# Designing a minibinder for a Halococcus deaminase

The target is a zinc-binding CMP/dCMP deaminase protein from Halococcus.

Target sequence: MSTDDDHEAYMERAFELAREAGERGDGPYGSLLVLDGEIVMEANNHENTDDDIAAHPELALARRGASELTSEECERTVMYTSTEPCPMCSGGMAIAGLGGVVYSVAAARAAEEFDGDAAMIPCGEVFESFDHDAEVVRGVREDDGLDIHREYRSV

Starting binder: SSEVREEIQDELFDMQNQRFRLVKSKDPEDKKIRKKMRKLLRQANRQYDENPDEEELEKEFEEIKAEFQKLYKKAKKRQEEREAKQ

Structure prediction before any mutation:
Amino acid sequence: MSTDDDHEAYMERAFELAREAGERGDGPYGSLLVLDGEIVMEANNHENTDDDIAAHPELALARRGASELTSEECERTVMYTSTEPCPMCSGGMAIAGLGGVVYSVAAARAAEEFDGDAAMIPCGEVFESFDHDAEVVRGVREDDGLDIHREYRSV
Amino acid sequence: SSEVREEIQDELFDMQNQRFRLVKSKDPEDKKIRKKMRKLLRQANRQYDENPDEEELEKEFEEIKAEFQKLYKKAKKRQEEREAKQ
């Protein structure tokens, strides 16, 4: 119940994590896992500082979630993330059995503004290819999330 | 116009939250309803992201919304009936 009413508050935390990554010189991406109304895990991007193409927060949290939570707990766990998960991370989330994702900036919106015509498969389509029934809530404070991208990414 | 897309975005957000707030049930009929709702949301999101023709987008979205709301009403009624029996 409280998780649904708190989307904006959880997203603010994801934005803070994103800004931390951006200030560090990594991509401005932040994510957290919420289980039964509590934040149980947080991560942000470390691609540049770790020199690791897979150091995305969504994948880190999917891996930790699968390792540290039961499958039933994963099914009740919702990821809040500042930007729509890429296909790599979405696959990890489906394999981990995470119950949902709430995101701010759609990958299509970010691509339109920053990546030219580079399109990514939407996370919901990746989940469908795994027959993974996850909740997907898009667009939470999307303009605020896009402002973070504008602050840390050059044109 | 940006007003048409903004209105659709708001309604799509509401629909996503409606499904998000439904209590999951292991009953096969409830699973079937939830799956249909998921497919409708995916269609709506894809149209919103990929369709530049706002008249066509609005028409397609209204059709999707109508079917989604029928399914939501059915799912919600079934949920309330289960809760009344607990």

All structures and binding outcomes here are computed predictions, not experimental measurements.

## Round 1: Q16R

The binder's Q16, in helix 1, rests against target strand residue V137. True or false: Q16R changes predicted binding very little.

False; predicted binding deteriorates sharply. No reliable pose emerges, but a longer, charged side chain may fit poorly against this strand.

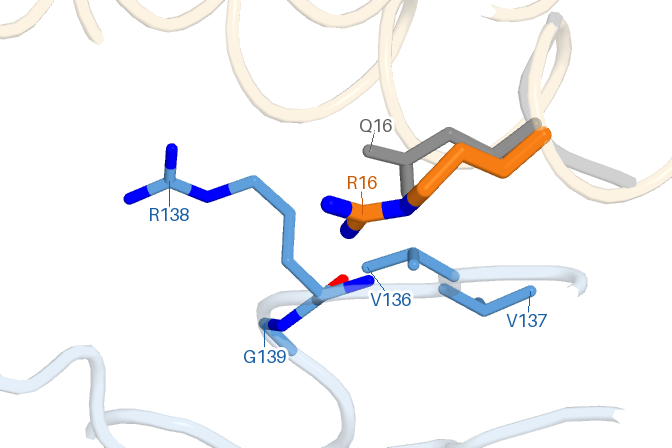
Q16R, overlaid on the earlier pose near target V136 through G139, with the old side chain gray, the new one orange and target residues blue. The close-ups each come from a single predicted structure, whose polar contacts are dashed; the text counts only contacts that most of the models share.

## Round 2: F20L

The binder's F20, in helix 1, lies against target T3, H7, V78, E135 and V137. Is F20L expected to increase affinity?

No; a decrease is expected, and the pose becomes uncertain. In this design, the smaller leucine may cover too little of the patch.

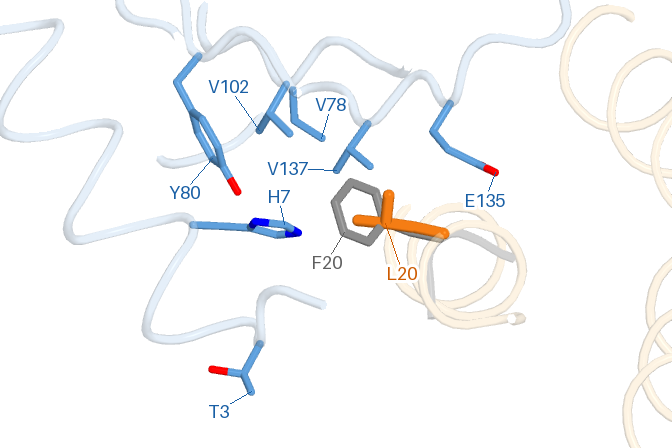
F20L near target T3, H7, V78, E135 and V137.

## Round 3: D49Q

In helix 2, the binder's D49 forms a salt bridge with target R138. Suppose D49Q were present. Would the binder be predicted to bind more poorly?

Yes, much more poorly, with no dependable pose. Neutral glutamine cannot balance the arginine's charge, which probably explains the loss.

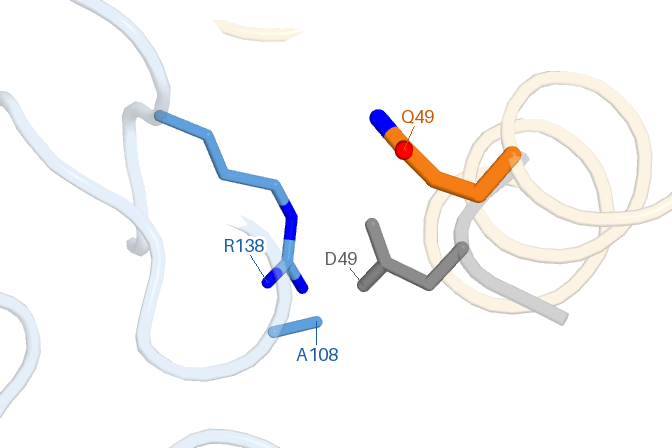
D49Q beside target A108 and R138.

## Round 4: F20V

The binder's F20 ring spans the patch around target H7 and V137. Does F20V favor or disfavor binding?

It disfavors predicted binding, and the pose is unresolved. Valine is hydrophobic but presumably too short to replace the ring.

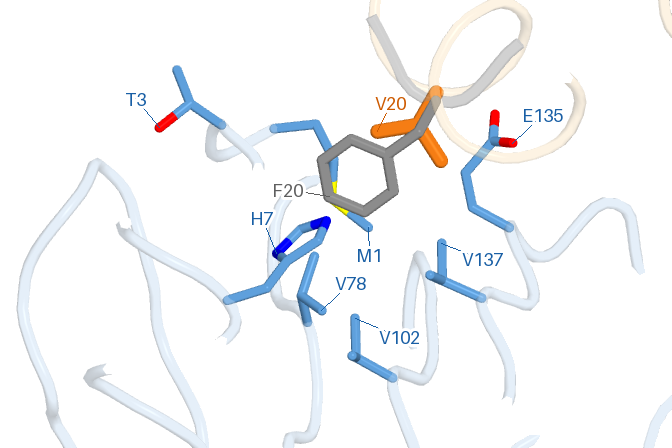
F20V near target H7, V78, E135 and V137.

## Round 5: F20R

The binder's F20 touches acidic E135 as well as valines on the target. True or false: F20R leaves predicted binding nearly unchanged.

False; it deteriorates, again without a trustworthy pose. Any attraction to E135 apparently fails to repay the lost nonpolar packing.

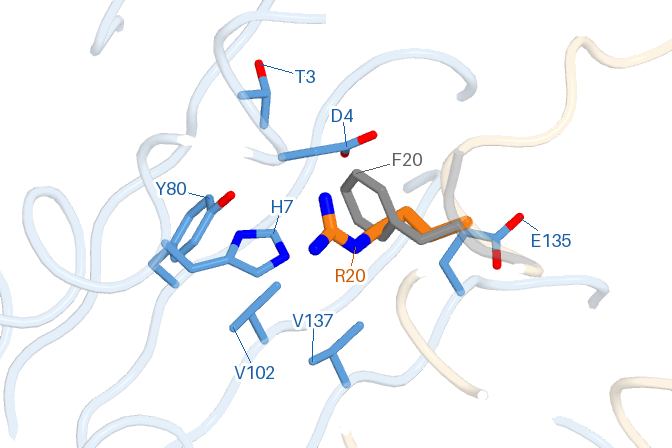
F20R, overlaid on the earlier pose near target H7, E135 and V137.

## Round 6: E50F

The binder's E50, in helix 2, makes no lasting target contact. Is E50F expected to raise affinity?

Yes, a large increase is expected, and this design becomes the incumbent. F50 settles against target loop residue P122, while the binder's L12, F13 and Q16 gain packing on target R138, H7 and V136, respectively. Aromatic rings pair well with proline, and removing a negative charge may also help against this acidic target.

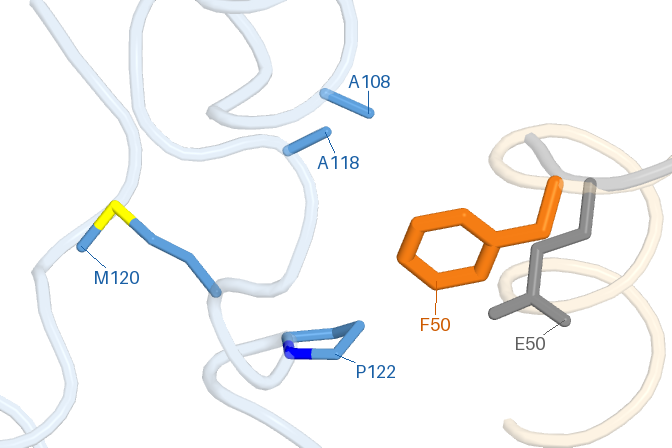
E50F near target A108, A118, M120 and P122.

## Round 7: R42K

The incumbent's R42, in helix 2, lies along target E125 and E128 and forms a salt bridge with the latter. Would R42K make it a poorer binder?

Yes, a far poorer one is predicted. K42 keeps the packing, but the salt bridge passes to binder K39, and binder Q16 loses its hydrogen bond to the target's R138 backbone. Charge alone seems insufficient; arginine's broad, hydrogen-bonding tip probably matters.

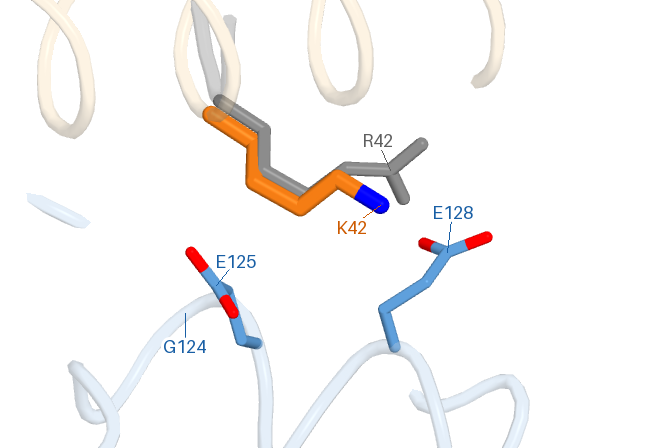
R42K beside target G124, E125 and E128.

## Round 8: F20L

With F50 in place, the binder's F20 touches target H7, V78, E135 and V137. Comment on whether F20L now favors or disfavors binding.

It does neither in the prediction, so F20 stays. L20 retains only E135, while binder Q9 gains a hydrogen bond to target R138. The same change hurt in round 2; perhaps F50 makes the interface less dependent on this ring.

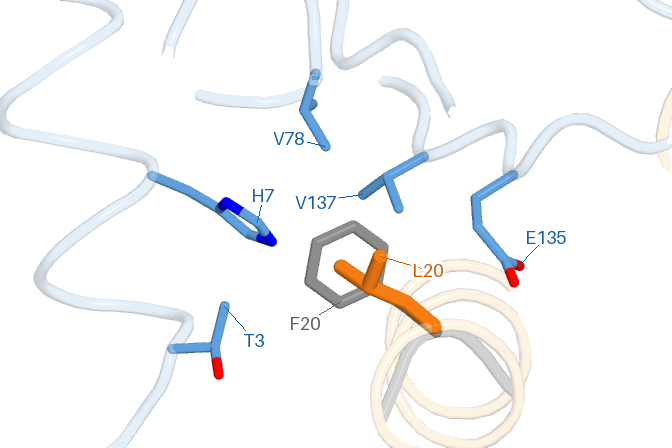
F20L near target T3, H7, V78, E135 and V137.

## Round 9: R42F

The binder's R42 packs against target E125 and E128, pairing with E128's charge. True or false: R42F has little effect on predicted binding.

False; it falls steeply. F42 rests on target G124 and E125, binder K39 takes over the salt bridge, and binder F13 and Q16 lose contacts. A nonpolar ring likely suits this acidic helix poorly.

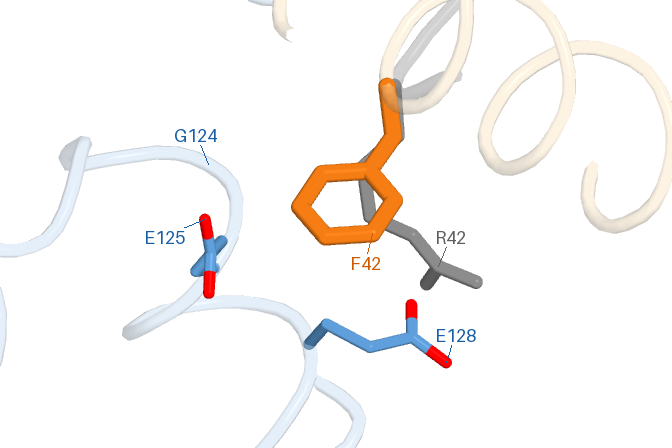
R42F beside target G124, E125 and E128.

## Round 10: R38V

The binder's R38, in helix 2, forms salt bridges with target E128 and D133. Should R38V be expected to increase affinity?

Yes, an increase is expected, making this the incumbent. V38 only grazes target D133 and A134, but binder R42 shifts off E125 to hydrogen-bond with the target backbone at G124 and H132. The smaller neighbor plausibly frees R42 to sit better, outweighing the lost salt bridges.

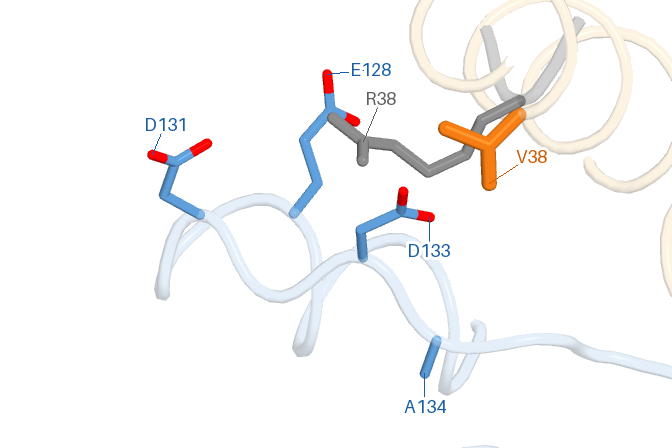
R38V near target E128, D131, D133 and A134.

## Round 11: R19A

In helix 1, the binder's R19 forms salt bridges with target D133 and E135. Suppose R19A were present. Would predicted binding suffer?

No, it is about as good as before, and R19 is kept. A19 scarcely reaches E135, but binder R34 and K35 engage target D133, which may compensate.

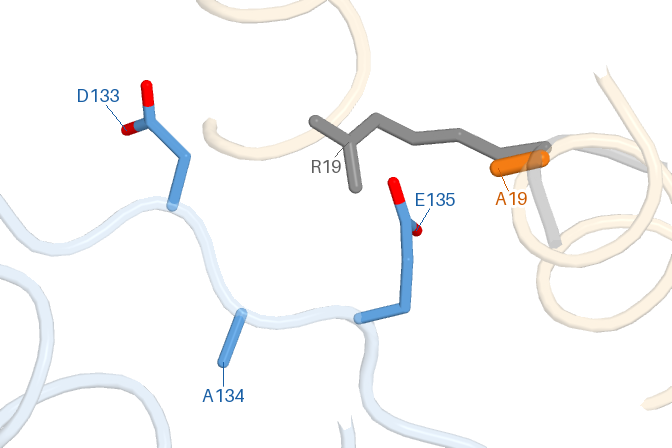
R19A beside target D133, A134 and E135.

## Round 12: V38H

The binder's V38 just brushes target D133 and A134. Does V38H favor or disfavor binding?

It strongly disfavors predicted binding, and no convincing pose is found. A rigid ring may crowd this spot in a way that valine, and even the flexible original arginine, does not.

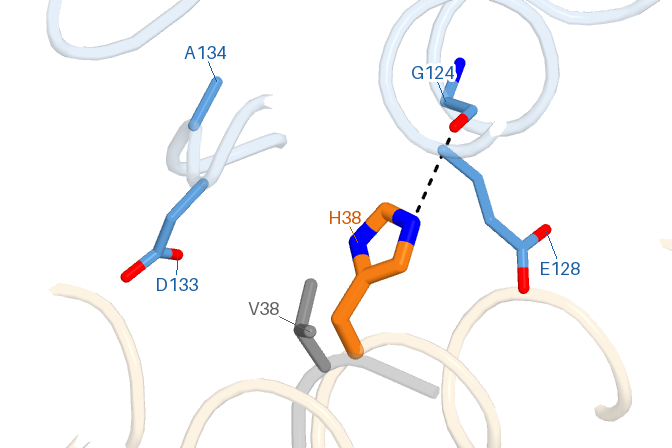
V38H near target G124, E128, D133 and A134.

## Round 13: N17V

The binder's N17, in helix 1, hydrogen-bonds to target helix residues D4 and H7. True or false: N17V hardly alters predicted binding.

False; it worsens greatly. V17 only skims target D4, H7 and V137, and binder Q16 and N45 lose packing. Valine's inability to make those hydrogen bonds is the likely cause.

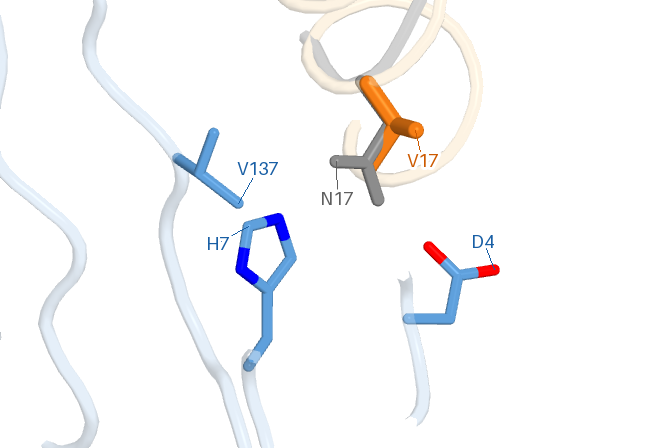
N17V beside target D4, H7 and V137.

## Round 14: N17S

The amide of binder N17 links target D4 and H7. Is N17S expected to strengthen binding?

No; a large decrease is expected. S17 makes only faint contact with D4, and binder L12 comes away from target R138. Serine is polar but apparently lacks the necessary reach.

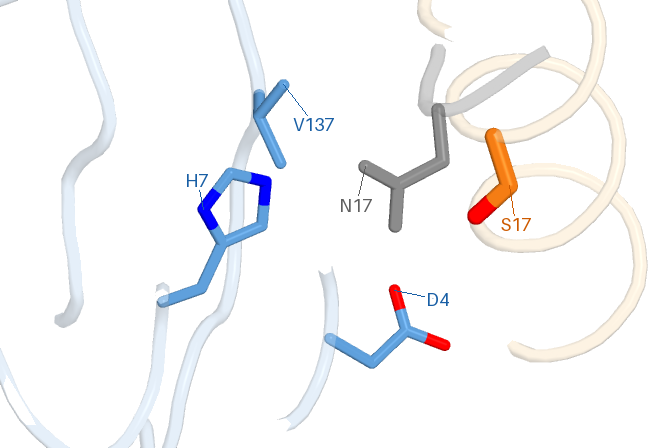
N17S beside target D4, H7 and V137.

## Round 15: R46N

The binder's R46, in helix 2, packs against target E125 and forms a salt bridge with it. Would R46N weaken predicted binding?

Yes, markedly. N46 still hydrogen-bonds to E125, but binder R42 moves toward that residue and gives up its backbone bonds to target G124 and H132. R46 may both satisfy E125's charge and help position its neighbor.

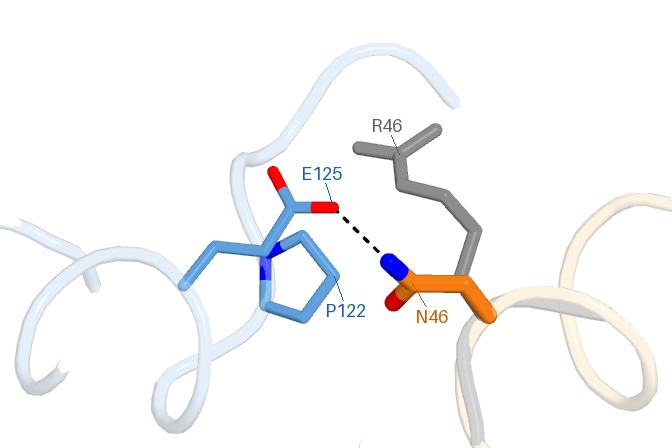
R46N beside target P122 and E125.

## Round 16: R42Y

The incumbent's R42 bonds to the target backbone at G124 and H132 and lies against G124 and E128. Comment on whether R42Y helps or hinders binding.

It severely hinders predicted binding. Y42 hardly meets target E125 and E128, and binder N17 loses its bond to target D4. Like lysine and phenylalanine, tyrosine seems unable to match arginine's combination of charge and multiple hydrogen-bond donors.

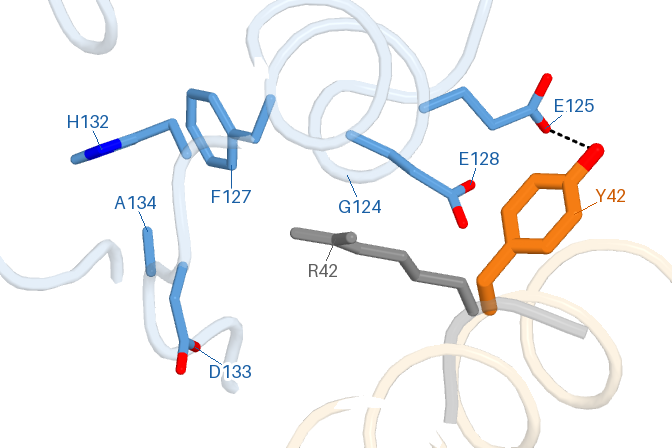
R42Y near target G124, E125, E128 and H132.

## Round 17: F13R

The binder's F13, in helix 1, contacts target D4, H7, V137 and V140. True or false: F13R makes little difference to predicted binding.

False; it improves, and the change is kept. R13 still packs against V137 and adds a hydrogen bond to the target's G139 backbone. Binder Q9 gains one to target R138, though binder D14 now sits near the like-charged target D4. Arginine probably works because its stem supplies packing while its tip reaches a polar partner.

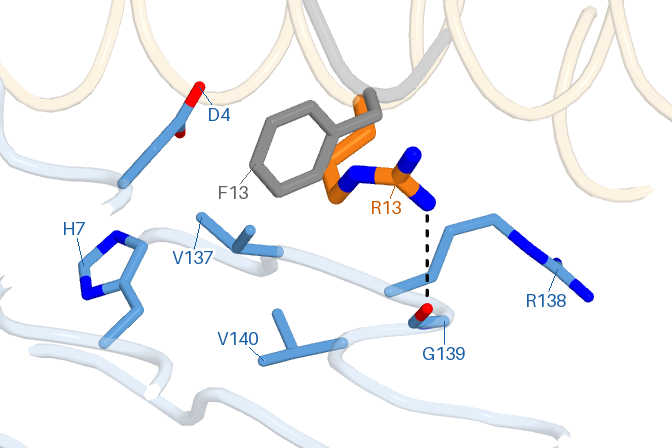
F13R near target D4, H7, V137, G139 and V140.

## The resulting design

The best design carries E50F + R38V + F13R. It is predicted to bind far better than the starting binder, with a confidently modelled interface.

Final binder: SSEVREEIQDELRDMQNQRFRLVKSKDPEDKKIRKKMVKLLRQANRQYDFNPDEEELEKEFEEIKAEFQKLYKKAKKRQEEREAKQ

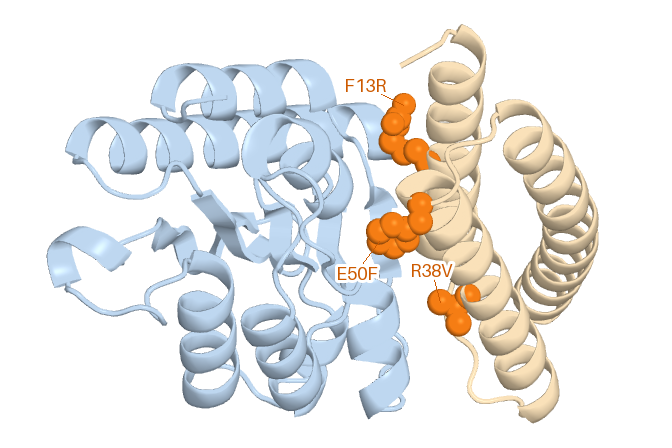
The final complex, with the target pale blue, the binder pale orange and the changed side chains as orange spheres.

## What this target wants

Along binder helix 1, the predictions favor Q16 against the target's V136–R138 strand, N17 reaching target D4 and H7, and R13 bonding to the target's G139 backbone. Phenylalanine is the safest choice at position 20, although leucine is tolerated once F50 is present. R19 appears replaceable.

Along helix 2, they favor aromatic F50 on target P122, acidic D49 opposite target R138, and arginines at 42 and 46 facing the target's acidic G124–E128 stretch. A compact valine at 38 appears to leave room for R42.

They disfavor arginine at 16 or 20, valine at 20, valine or serine at 17, histidine at 38, lysine or aromatic residues at 42, and the neutral amides tried at 46 and 49. Positive charge alone does not seem to satisfy this acidic target: each side chain also needs the right reach and shape.